The target is a peptidase inhibitor family I36 protein from Streptomyces.

Target sequence: MTGKFLHSACAATVLTAGLLAGSASSASADSRYGCEWPRVCFYLTQADRNANRPTAAYQDAGYNQTLGPNSRGADSVYNSRNDDIALVRVGTSSVAVCISPNQSQGFDATITITAVRIQYEPSTCPSQLMTWPS

Starting nanobody, numbered sequentially along the chain: EVQLVESGGGVVQPGGSLRLSCAASGFTTTEYMDYWYRQAAGIERELIASIFSTGITPYVDSVKGRFTISRDNSENTMYLQMNSLRAEDTGLYYCARLVVRREGGPTARRYWGQGTLVTVSS

Predicted starting complex, target first:
Amino acid sequence: MTGKFLHSACAATVLTAGLLAGSASSASADSRYGCEWPRVCFYLTQADRNANRPTAAYQDAGYNQTLGPNSRGADSVYNSRNDDIALVRVGTSSVAVCISPNQSQGFDATITITAVRIQYEPSTCPSQLMTWPS
Amino acid sequence: EVQLVESGGGVVQPGGSLRLSCAASGFTTTEYMDYWYRQAAGIERELIASIFSTGITPYVDSVKGRFTISRDNSENTMYLQMNSLRAEDTGLYYCARLVVRREGGPTARRYWGQGTLVTVSS
Repeated sequence: MTGKFLHSACAATVLTAGLLAGSASSASADSRYGCEWPRVCFYLTQADRNANRPTAAYQDAGYNQTLGPNSRGADSVYNSRNDDIALVRVGTSSVAVCISPNQSQGFDATITITAVRIQYEPSTCPSQLMTWPS
Repeated sequence: EVQLVESGGGVVQPGGSLRLSCAASGFTTTEYMDYWYRQAAGIERELIASIFSTGITPYVDSVKGRFTISRDNSENTMYLQMNSLRAEDTGLYYCARLVVRREGGPTARRYWGQGTLVTVSS
């Protein structure tokens, strides 16, 4: 019995990588900065943003979501949605920065973002700054 | 270069009134939000009122009906009229301004004043 069959058994395992050939991936046409529709993507650092590498993403709408360790205090946020706004809470305050569809927003060191809320209405931000909904 | 300066704090009896001022200078942005925060001893700083550069005035529930935020754009000054003051309104009151700068893409930044002390006591 040859080492070729041990490698061939491994190669047959690799040849069952025909499962890989059977896999079709769908790429979103709205992807920008590595952020696929319908996500709101967070970038902890400018290097993450420049590398098109979101560090966290959110897509559920209609409620307040506390940011985790890979999104809290992010340097920037991108909203890949086409007709929904994203509200991003500033610190523990009642102030939100509103991010319109297909827009980016940066935050400097004086601001720590702490929560996100994706809303179906209105379809664009009525103001850049809004009250954080409770 | 940019500056926010509060004034108008002092000692007042319960049920009394005070008017705080926040003078802004050195800002070049036309879209911003101004705030009043307060901080009681041992407690985190609390947002109590805010006003857009356009004059829309959102309040938090604890001060609604008692406090009024306003702006005089000709003096670049924001005000907080505080009525029906209570002992629990005692604290250090700060004004703040949040701006979105456009350089290198939009970036939000917040500036703070130094604070003015309000004491409500008999």

All structures and outcomes here are computed predictions, untested by experiment.

The first trial makes Arg110Leu in the binder's CDR3. The arginine has no assignable contacts, since the starting design cannot be placed reliably on the target. Predicted affinity goes up, and this variant becomes the reference, the best design so far and the basis for further mutation. Leu110 rests against target Thr110 and hydrogen-bonds to it through the binder's backbone. A nonpolar side chain probably suits this spot better than a charged one.

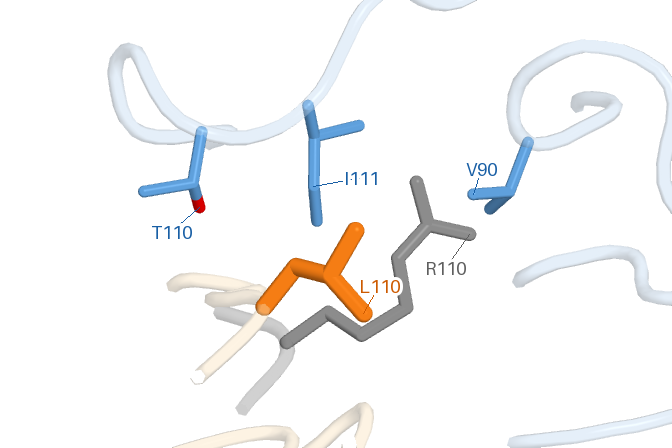
Arg110Leu, with the old side chain in gray, the new one in orange, and target Val90, Thr110 and Ile111 in blue. These views use one predicted model apiece and draw its polar contacts as dashes; the text goes by what most predictions agree on, which may be fewer bonds.

Ala108Ser alters a CDR3 residue that touches target Phe107 and forms main-chain hydrogen bonds with target Gly106 and Asp108. After this mutation, the binder is expected to lose affinity, so alanine stays. No dependable pose remains; the added hydroxyl may be costly to bury beside an aromatic ring.

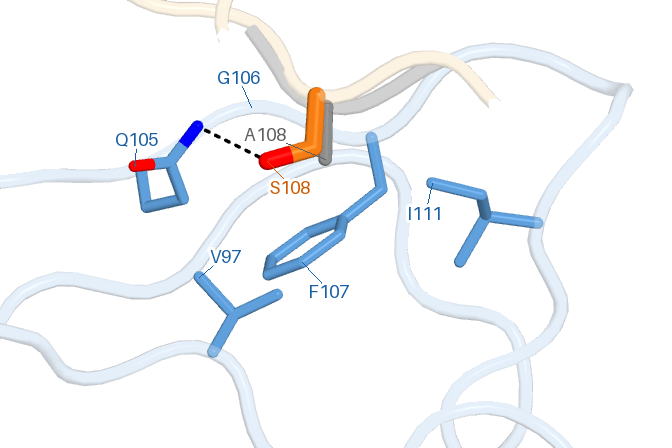
Ala108Ser beside target Val97, Gly106 and Phe107.

Glu31Tyr replaces a CDR1 glutamate that hydrogen-bonds to target Ser127 and the backbone of target Gln128. Modelled binding is lower, and the reference stands. The binder's placement again becomes uncertain, perhaps because a bulky phenol cannot reproduce the carboxylate's hydrogen bonds.

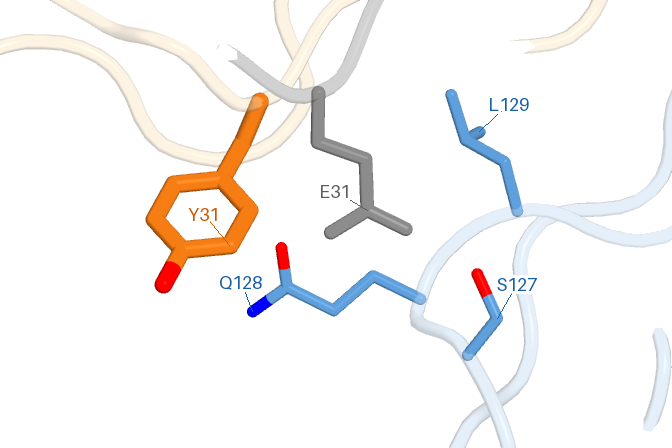
Glu31Tyr with target Ser127, Gln128 and Leu129.

Ala108Pro returns to the alanine that pairs with the backbone of target Gly106 and Asp108. It is expected to weaken the complex greatly and is dropped. There is no reliable pose to inspect, but proline lacks an amide hydrogen and restricts the chain, which probably disrupts that pairing.

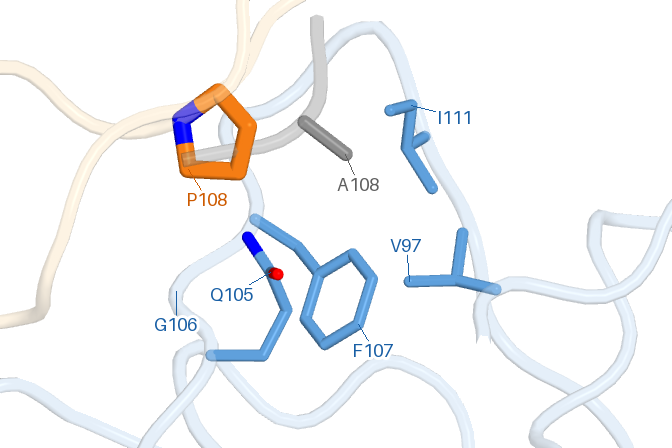
Ala108Pro near target Gln105, Gly106 and Phe107.

Arg109Asn removes a CDR3 arginine that lies against target Asp108 and forms a salt bridge with it. The prediction is reduced binding, so arginine stays. With no well-defined complex, the loss could reflect the missing charge, the shorter and polar side chain, or both.

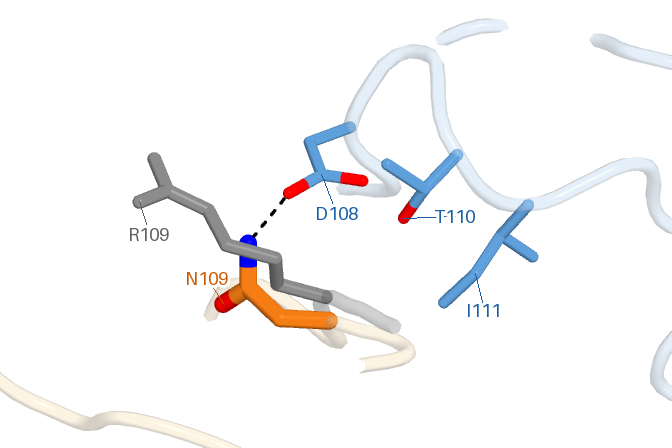
Arg109Asn with target Asp108, Thr110 and Ile111.

Thr107Ile changes a CDR3 threonine lying along target Gly106, Phe107 and Asp108. Computed affinity rises, and the mutation joins the reference. Ile107 contacts target Gly106 and Asp108, while the binder's Pro106 gains contact with target Gln105. The more hydrophobic side chain, still β-branched, may seat this stretch more snugly.

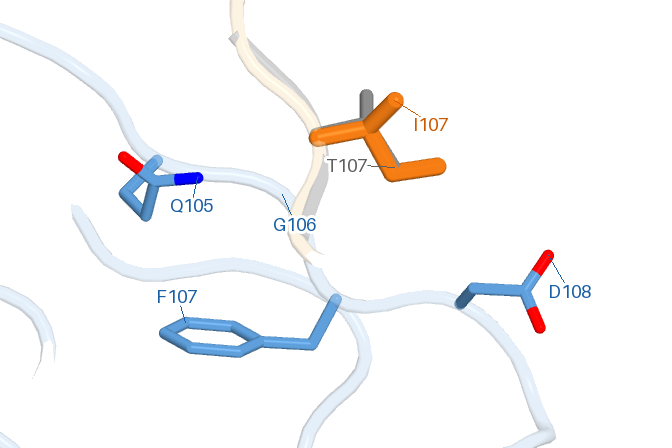
Thr107Ile alongside target Gln105, Gly106, Phe107 and Asp108.

Pro106Ala opens the neighbouring proline ring, at a residue that touches target Gln105 and hydrogen-bonds through its backbone to target Gln105 and Gly106. The binder shows a large predicted loss of affinity, and proline is kept. Ala106 preserves both hydrogen bonds but loses the packing, and binder Tyr35 shifts from target Ser93 to Val95. The ring probably supplies both contact surface and rigidity.

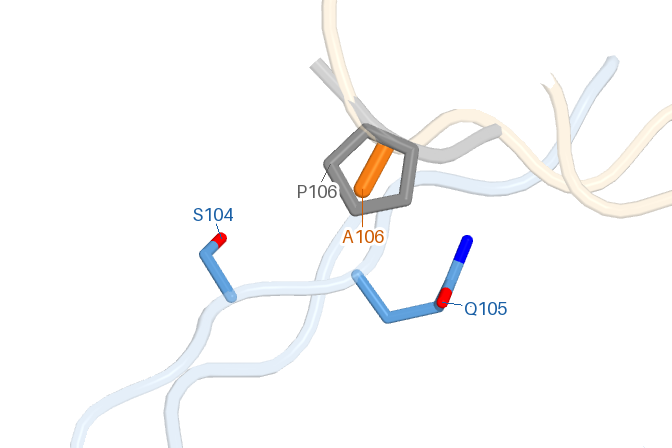
Pro106Ala next to target Ser104 and Gln105.

Met33Val shortens a CDR1 side chain that touches target Val95. Predicted binding is much higher, making this the new reference. Val33 meets both target Val95 and Leu129, and binder Glu31 gains a hydrogen bond to target Ser127 and contacts with target Gln128 and Leu129. A compact side chain seems to let CDR1 settle closer.

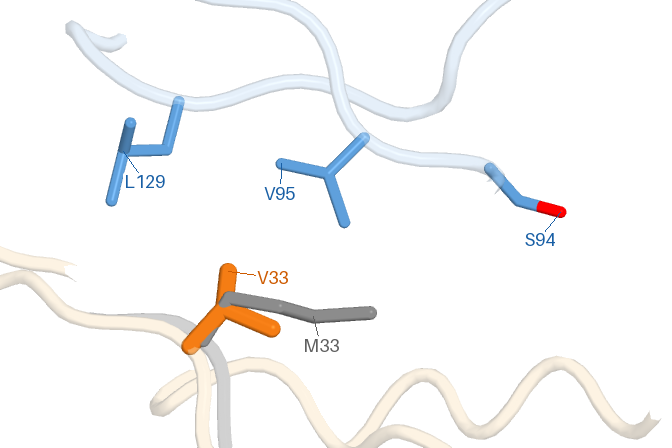
Met33Val with target Ser94, Val95 and Leu129.

Val33Phe puts an aromatic ring where valine spans target Val95 and Leu129. The complex is expected to weaken, so valine remains. Phe33 keeps only the Val95 contact. Although binder Leu98 now reaches target Val95, binder Glu31 loses a hydrogen bond to the backbone of target Leu129. Like methionine, phenylalanine may be too large here.

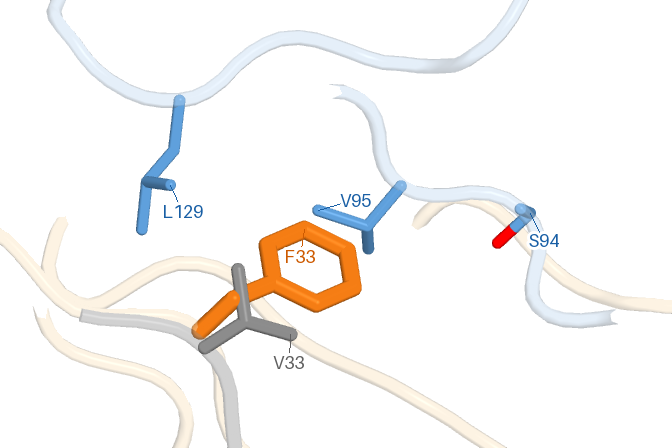
Val33Phe beside target Ser94, Val95 and Leu129.

Arg109Lys exchanges the salt-bridge partner of target Asp108 for another cation. The prediction is essentially no effect on binding, and the reference is unchanged. Lys109 still leans on the aspartate but forms no salt bridge, suggesting that packing matters more here than the ion pair.

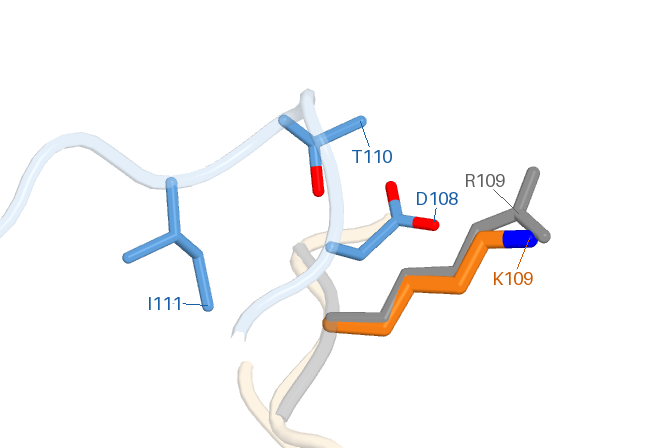
Arg109Lys near target Asp108, Thr110 and Ile111.

The next trial combines Pro58Asp in CDR2 with Arg109Val. The proline touches target Ser94, and the arginine pairs with target Asp108. Predicted affinity goes up, and both mutations are carried forward. Asp58 keeps the Ser94 contact and adds a hydrogen bond, while Val109 touches target Asp108 without a salt bridge. Binder Glu31 loses its hydrogen bond to target Ser127. The new bond or valine's preference for an extended backbone could help, but neither mutation can be credited alone.

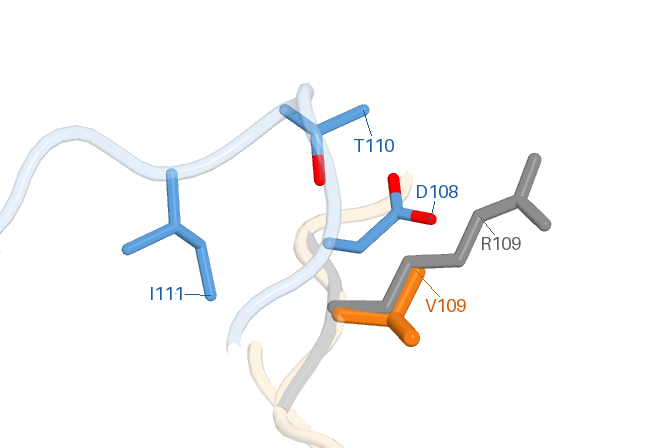
Arg109Val with target Asp108, Thr110 and Ile111.

Ile107Trp enlarges a residue that now contacts target Gly106, Phe107 and Asp108. The binder is predicted to roughly match the reference in affinity, and isoleucine stays. Trp107 retains the first two contacts and gives up the third. The position appears to tolerate extra bulk without profiting from it.

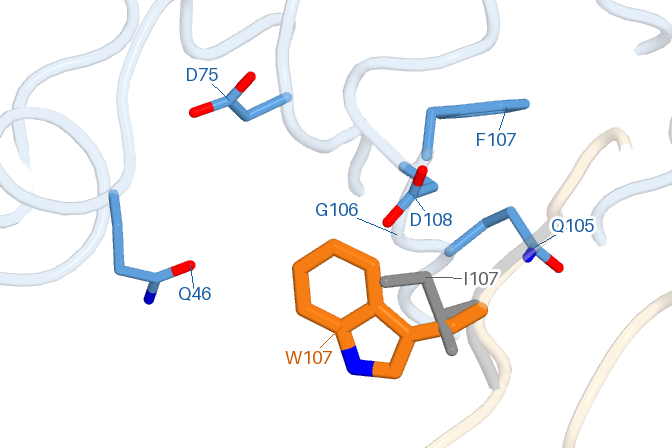
Ile107Trp among target residues including Gly106, Phe107 and Asp108.

Leu110Pro replaces a leucine that now rests on target Ile111, its backbone hydrogen-bonded to target Thr110. Computed binding is lower, and the mutation is discarded. Pro110 touches target Asp108 and Ile111 but loses the hydrogen bond, plausibly for want of an amide hydrogen. Binder Tyr35 also parts from target Ser93, and binder Leu98 from target Ile111 and Leu129.

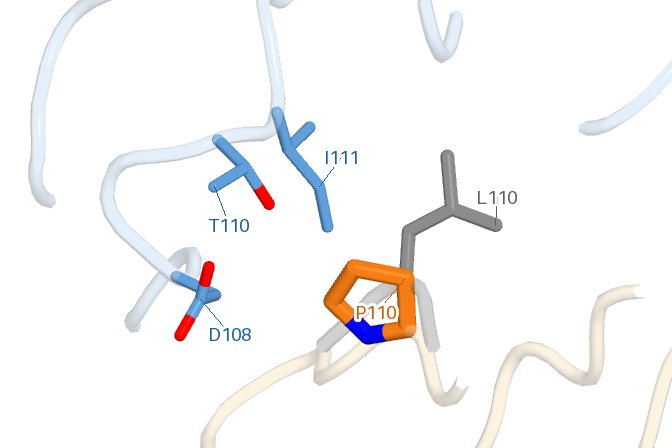
Leu110Pro beside target Asp108, Thr110 and Ile111.

Tyr32Arg and Ala108Tyr are tried together. The CDR1 tyrosine only grazes target Leu129, whereas the alanine pairs with the target backbone and touches target Phe107. The pair is expected to weaken the complex, and neither is kept. Arg32 remains peripheral. Tyr108 preserves the pairing and reaches target Val97, Gln105, Phe107 and Leu129, and binder Arg102 gains a hydrogen bond to target Gln128. However, binder Glu31 loses packing against target Ser127 and Gln128, as does binder Val33 against target Leu129. The new ring may displace CDR1, though the two mutations cannot be separated.

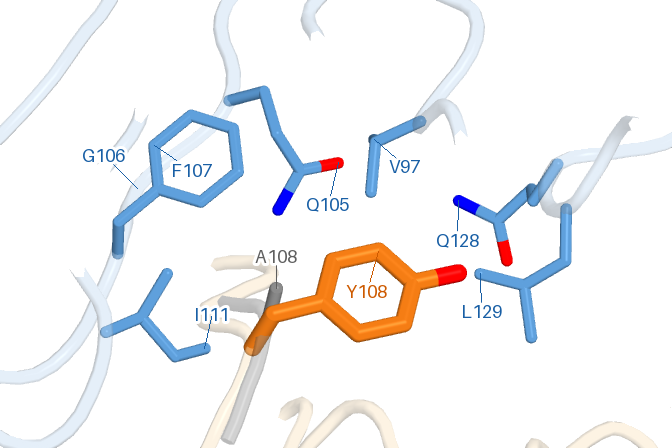
Ala108Tyr among target residues including Val97, Gln105, Phe107 and Leu129.

Phe52Gln removes a CDR2 ring that covers target Val95, Leu129, Met130 and Thr131. The prediction is little change in binding, so phenylalanine stays. Gln52 touches target Val95 and hydrogen-bonds to target Thr131. Binder Tyr35 trades contact with target Val95 for a hydrogen bond to target Ser93, and binder Val33 leaves target Leu129. The polar gains may offset the lost packing.

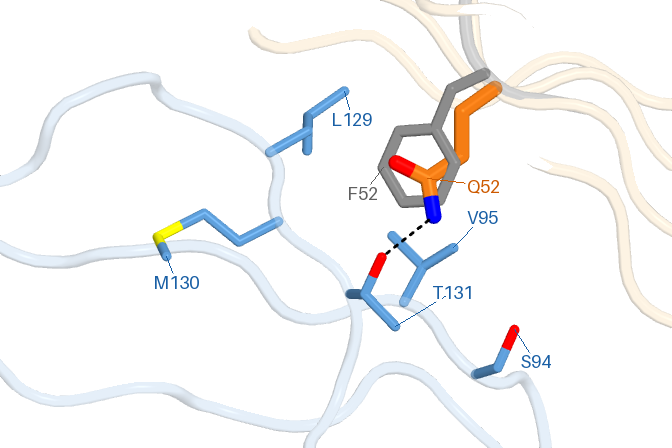
Phe52Gln with target Val95, Leu129, Met130 and Thr131.

Leu110Met revisits the leucine that contacts target Ile111 and bonds to target Thr110. Predicted affinity is about level, and leucine is retained. Met110 keeps the backbone hydrogen bond and touches both residues, while binder Leu98 loses contact with target Ile111. Either nonpolar side chain seems adequate.

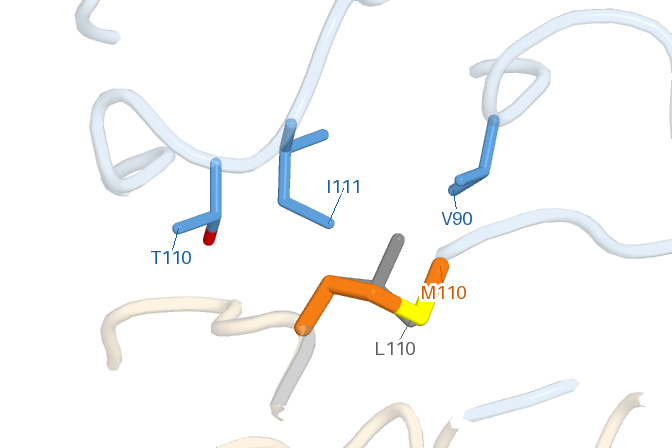
Leu110Met near target Val90, Thr110 and Ile111.

The best design overall carries Met33Val, Pro58Asp, Thr107Ile, Arg109Val and Arg110Leu. Its interface is modelled with confidence, and its predicted binding is far better than that of the start.

Final sequence: EVQLVESGGGVVQPGGSLRLSCAASGFTTTEYVDYWYRQAAGIERELIASIFSTGITDYVDSVKGRFTISRDNSENTMYLQMNSLRAEDTGLYYCARLVVRREGGPIAVLYWGQGTLVTVSS

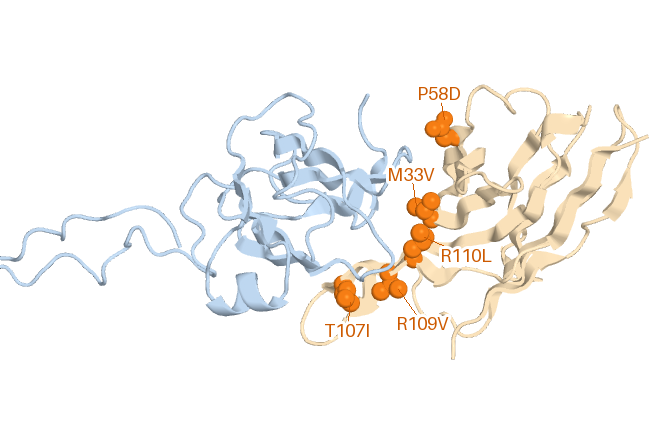
The final complex, with the target in pale blue, the binder in pale orange, and side chains that differ from the start as orange spheres.

The predictions favor a binder whose CDR3 residues 106 to 110 run along the target from Gln105 to Ile111, held by backbone hydrogen bonds. That stretch does best with proline at 106, a hydrophobic residue at 107, alanine at 108, and leucine or methionine at 110. Position 109 appears to need packing against target Asp108, with the salt bridge dispensable.

A second patch centres on target Val95 and Leu129, where the predictions favor a compact valine at binder position 33, with Glu31 bonding to the nearby target backbone. Binder position 52 accepts phenylalanine or glutamine, and Asp58 bonds to target Ser94, though it is tried only alongside Val109. Binder Tyr35, Leu47, Leu98 and Val100 complete the modelled interface but are never varied. The substitutions to avoid are serine or proline at 108, proline or arginine at 110, alanine at 106, asparagine at 109, tyrosine at 31, and large side chains at 33.